# Editing a minibinder against a DUF1931 family protein

The starting design is a helical minibinder of 94 residues, which lays its third and fourth helices against a DUF1931 family protein from Actinacidiphila oryziradicis. Every structure and outcome here is computed, and none comes from a binding measurement.

Target sequence: MPVMAVSRFERFFRVAAELDVDKSDLKRYNDFISEKLYDLLLIAEATAKANGRDVLAPWDLPISKGLQESIHRFRDIDQEVELAPILQQLATYPPMDRAPSEETEARFPEIVGGLSLALAHAFKIIDPGVKNPQTKHWERAIAIFDLLL

Starting design: RLERLAEEARSEEDSAAAAGPEIAALLREGSPEIQREGRRAARKRALRLPGMSRKHKIGYVKWKVERLESRGLPLSDAQIEALFILALSGRRLN

The binder meets a largely acidic surface with basic side chains. Its R36, R40, K44, K64, R67 and R71 form salt bridges across the target's D31, E35, D39, E139 and D146. The binder's H56, Y60 and W63 gather around target Y38, while its S53 hydrogen-bonds to D97 in a target loop.

Each candidate is made from the best design so far, called the parent.

## W63F/K64R/R67H

Problem: What does W63F/K64R/R67H do to helix 4's fit?

Solution: Predicted binding is reduced, and the candidate cannot be placed reliably. In the parent, W63 nestles between target Y38, Y93 and P94 and hydrogen-bonds to T92, while binder K64 and R67 pair with target E35 and D31. Phenylalanine lacks tryptophan's hydrogen-bond donor and histidine is mostly neutral, so either could contribute.

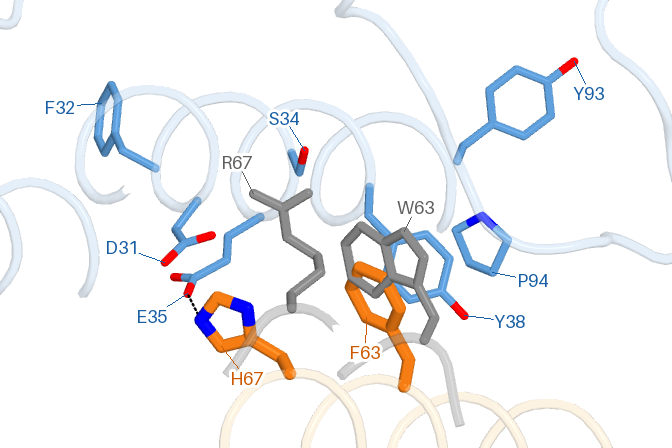
W63F and R67H, with old side chains in gray, new ones in orange and target residues, including D31, Y38 and P94, in blue. These views use one predicted model apiece and draw its polar contacts as dashes; only those that persist from model to model count as bonds in the text.

## E33F/R40D/M52E

Problem: How does E33F/R40D/M52E, in helix 3 and the following loop, fare?

Solution: It scores below the parent, with no dependable binding geometry. Binder E33 sits near the like-charged target E139, and M52 only grazes the target. R40D puts an acid where arginine bridges target E35 and D146, which may outweigh any relief from E33F.

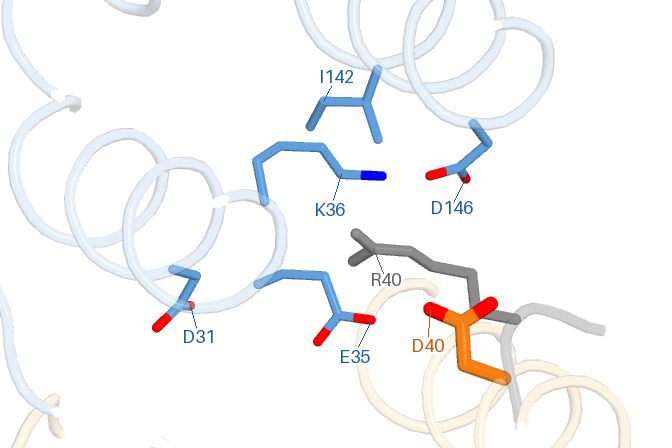
R40D beside target E35, K36 and D146.

## R71E

Problem: What follows when R71E reverses a charge in helix 4?

Solution: Predicted affinity is lower. The parent's R71 rests against target K27 and forms a salt bridge with D31. The candidate's placement is uncertain, but glutamate cannot keep that bridge and probably repels the aspartate.

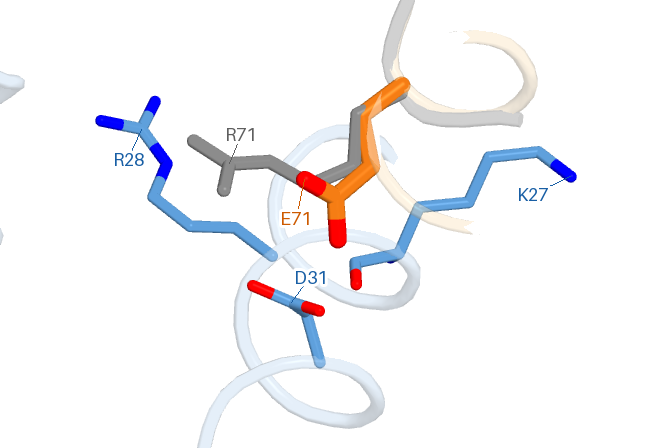
R71E laid onto the parent's pose, near target K27, R28 and D31.

## E81K

Problem: What follows when E81K reverses a charge in helix 5?

Solution: Predicted binding is improved, and this candidate becomes the parent. Neither side chain makes a lasting target contact. Elsewhere, binder R36 gains contacts with target E35 and I142, while binder R40 and K44 lose bridges to target D146 and E35, respectively. A more positive binder may suit this acidic site, though the contacts offer no clear explanation.

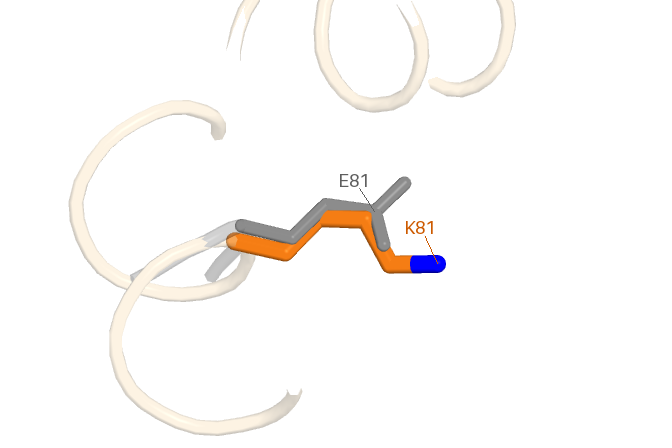
E81K, with no target residue close enough to draw.

## L47R

Problem: Does L47R, which adds a positive charge to helix 3, make a difference?

Solution: The candidate scores far below the parent and has no trustworthy docked arrangement. L47 has no steady target partner, so contacts do not explain the drop. The leucine may support the binder's own fold.

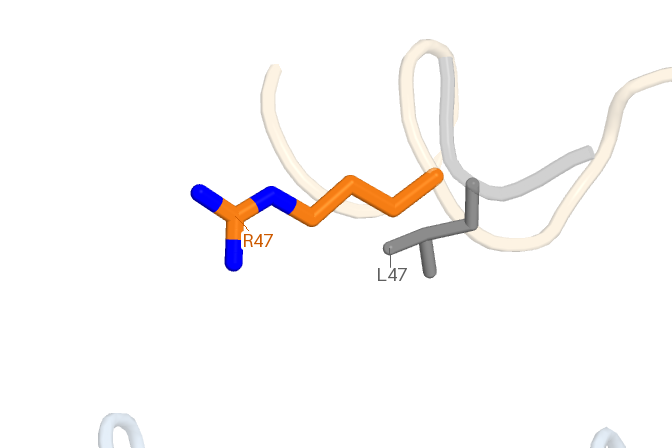
L47R, with no target residue within drawing range.

## R36Q/M52F/W63F

Problem: What comes of R36Q/M52F/W63F, spanning both interface helices and their connecting loop?

Solution: Predicted affinity is much lower, and the binding mode is unresolved. In the parent, R36 bridges target E35 and D146, M52 leans on target L42, and W63 hydrogen-bonds to target T92. Losing the charge and the indole ring could both matter, but their effects cannot be separated.

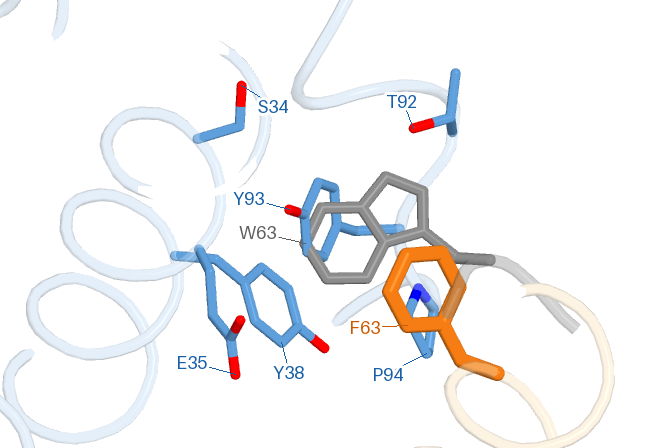
W63F among target S34, Y38, T92, Y93 and P94.

## W63V/K64Y/R71Y

Problem: How does helix 4 respond to W63V/K64Y/R71Y?

Solution: This is expected to be a much weaker binder, and no convincing complex emerges. Valine is probably too small to cover target S34, Y93 and P94 as W63 does. Neutral tyrosines also cannot reproduce the salt bridges from binder K64 to target D31 and E35, or from binder R71 to target D31.

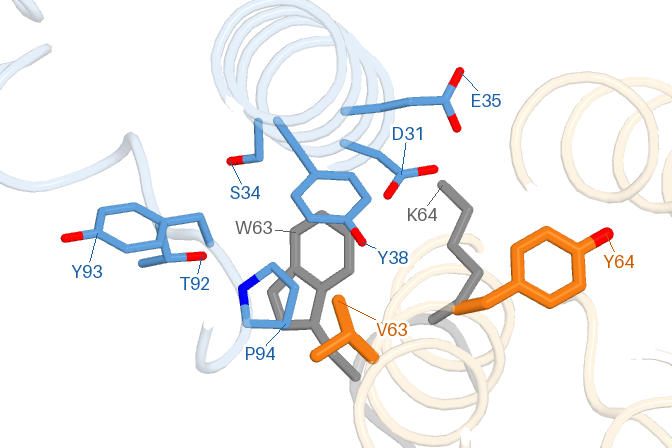
W63V and K64Y laid onto the parent's pose, near target D31, E35, Y38 and P94.

## A19R/G20S/R45A

Problem: What is the effect of A19R/G20S/R45A, in helices 2 and 3?

Solution: Predicted binding is greatly improved, and these edits join E81K in the new parent. None of the positions holds a steady target contact before or after. Binder R36 shifts from target E35 and the like-charged K36 to a salt bridge with E139, which hardly explains so large a gain. An effect on the binder's fold is possible, and no single edit can take the credit.

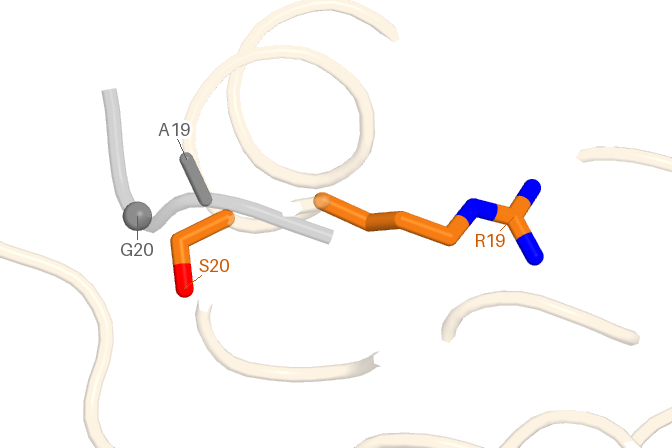
A19R and G20S, with no target residue near enough to show.

## R48Y

Problem: What happens when R48Y brings an aromatic ring into helix 3?

Solution: Predicted binding is essentially unchanged, so the parent stays. Arginine lies against target L42 and hydrogen-bonds to the backbone of L149, whereas tyrosine touches L42 and I43. The added nonpolar contact may offset the lost bond.

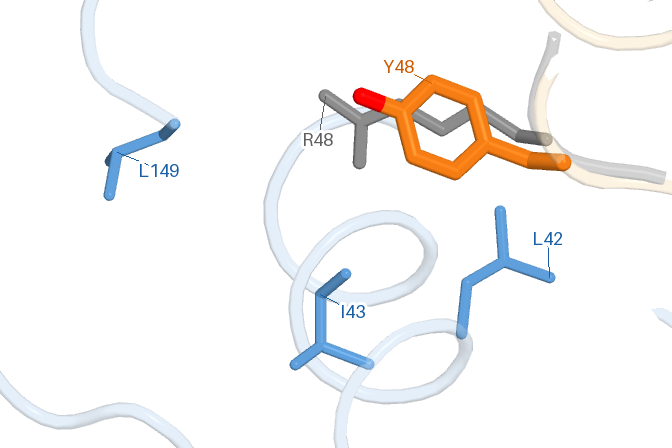
R48Y beside target L42, I43 and L149.

## S53M/Y60M/W63E

Problem: Where does S53M/Y60M/W63E, in helix 4 and the preceding loop, leave the design?

Solution: It scores far below the parent, without a settled position on the target. The edits remove the S53 hydroxyl that bonds to target D97 and the rings that lie against target Y38. Glutamate at binder position 63 would also sit near target E35, probably an unfavorable pairing.

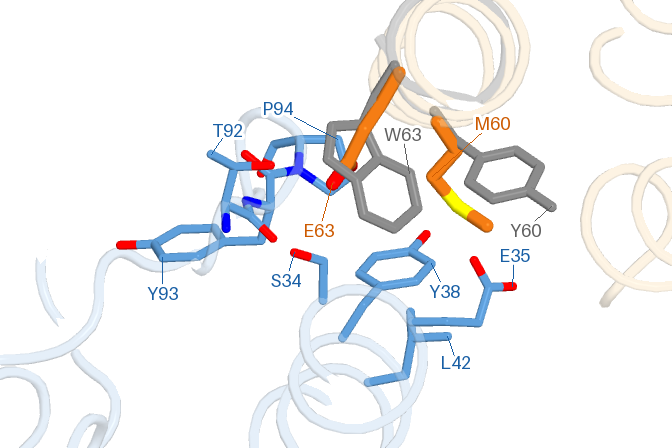
W63E and Y60M laid onto the parent's pose, near target E35, Y38 and P94.

## K44L/L49M/M52Q

Problem: How does K44L/L49M/M52Q, in helix 3 and the loop, compare with the parent?

Solution: The modelled interface deteriorates sharply. Binder K44 bridges target E35 and D39 and rests on Y38, while leucine merely skims the surface. Binder position 49 stays peripheral, and Q52 loosens the contact M52 has with target E45. The lost bridges are a likely cause, though K44L is not tested alone.

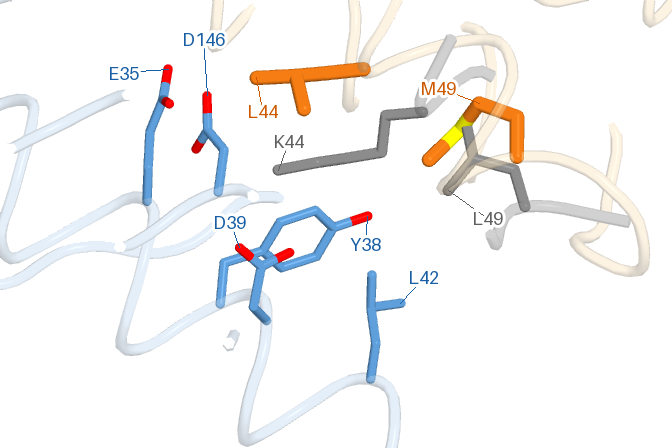
K44L and L49M near target E35, Y38, D39 and L42.

## R67H

Problem: What does R67H do by itself in helix 4?

Solution: Predicted binding is greatly reduced. Arginine forms a salt bridge with target D31, lies against N30 and S34, and hydrogen-bonds to T92 and the N30 backbone. Histidine hydrogen-bonds to D31 and T92 but loses the bridge and the N30 and S34 contacts, presumably because it is shorter and mostly uncharged.

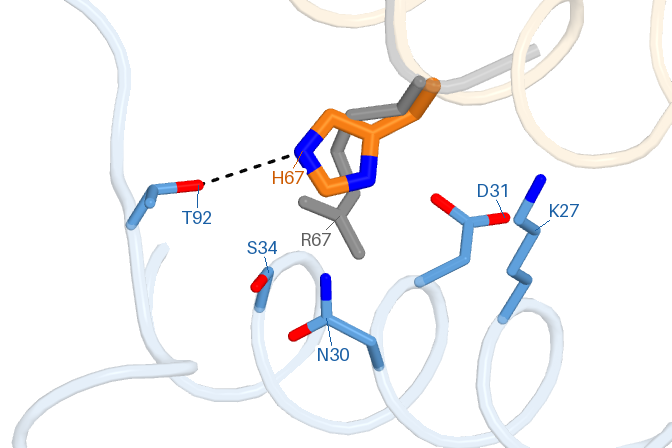
R67H among target N30, D31, S34 and T92.

## R67K

Problem: And what of R67K, which puts lysine at the same position?

Solution: The candidate is expected to be a weaker binder than the parent. Lysine touches target D31 and bridges to E35 instead, without arginine's hydrogen bonds to N30 and T92. The penalty is smaller than histidine's, suggesting that charge helps but arginine's branched tip matters too.

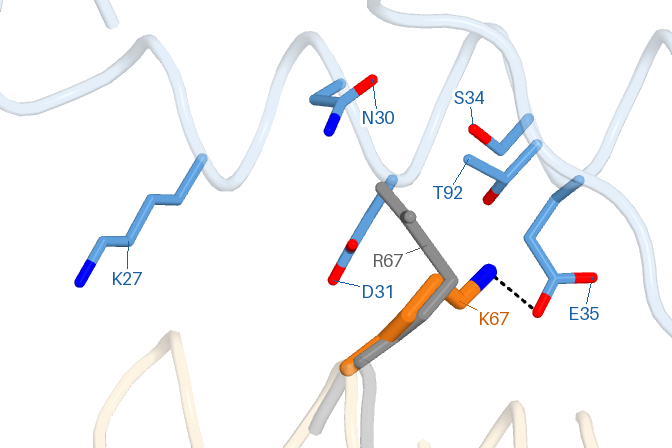
R67K among target N30, D31, E35 and T92.

## L49Q/M52F/Y60K

Problem: What results from L49Q/M52F/Y60K, in the loop and helix 4?

Solution: Predicted affinity is far lower, and the candidate's orientation is uncertain. In the parent, L49 only brushes the target, M52 contacts target E45, and Y60 lies against target Y38. Trading that ring for a charged chain may disrupt the aromatic cluster, although the loop edits could also contribute.

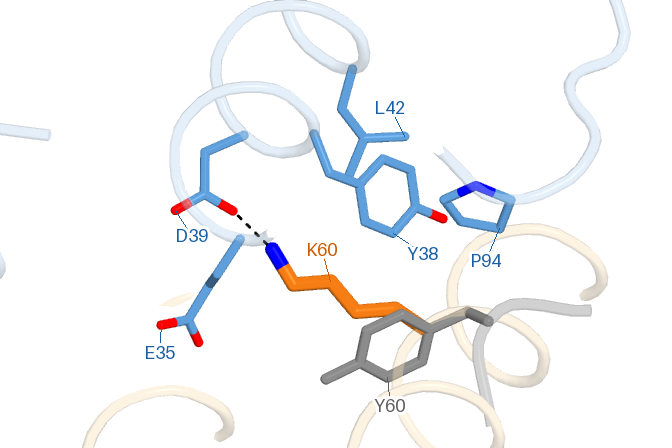
Y60K near target E35, Y38, D39 and L42.

## K44R/M52A/L68A

Problem: How does the design take K44R/M52A/L68A, spread from helix 3 to helix 4?

Solution: It scores far below the parent, and its new contacts cannot be read with confidence. Arginine keeps the charge of binder K44 but may fit target E35 and D39 differently. The alanines shorten M52, which touches target E45, and L68, which has no steady target contact but may brace the fold.

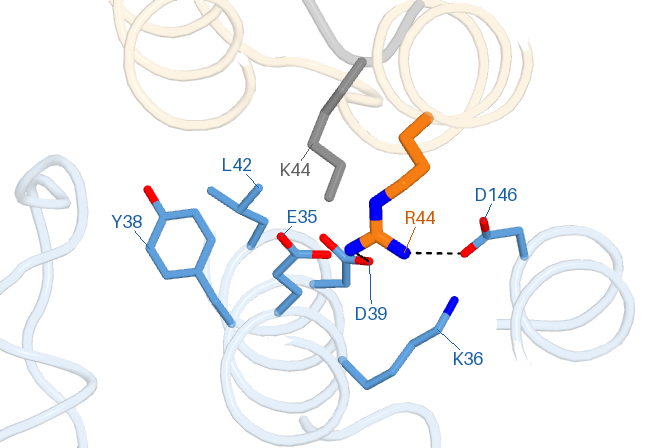
K44R near target E35, Y38, D39 and D146.

## The design with A19R/G20S/R45A/E81K

The best design carries A19R/G20S/R45A/E81K. Its predicted binding is greatly improved over the start, and its interface is modelled with confidence.

Final design: RLERLAEEARSEEDSAAARSPEIAALLREGSPEIQREGRRAARKAALRLPGMSRKHKIGYVKWKVERLESRGLPLSDAQIKALFILALSGRRLN

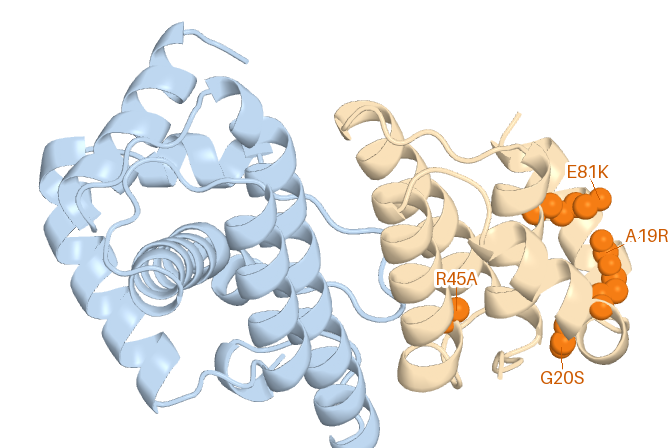
The whole final complex, with the target in pale blue, the binder in pale orange and side chains that differ from the start as orange spheres.

## What this target wants

The predictions favor long, positive side chains facing the target's acids. The clearest cases are binder R67, where neither histidine nor lysine matches arginine, and R71, where glutamate is disfavored. Both pair with target D31. Combined edits also suggest keeping binder R36, R40, K44 and K64.

Around target Y38 and the loop from T92 to D97, the favored designs hold aromatic W63 and Y60 and hydrogen-bonding S53 and H56, though none is tested alone and H56 is never edited. Binder position 48 accepts arginine or tyrosine.

The predicted gains come from positions without steady target contact, yet L47R shows that such positions are not all free to change. Overall, the predictions favor exploring outside the contact surface while avoiding acids opposite acids, lost salt bridges and smaller side chains in the aromatic cluster.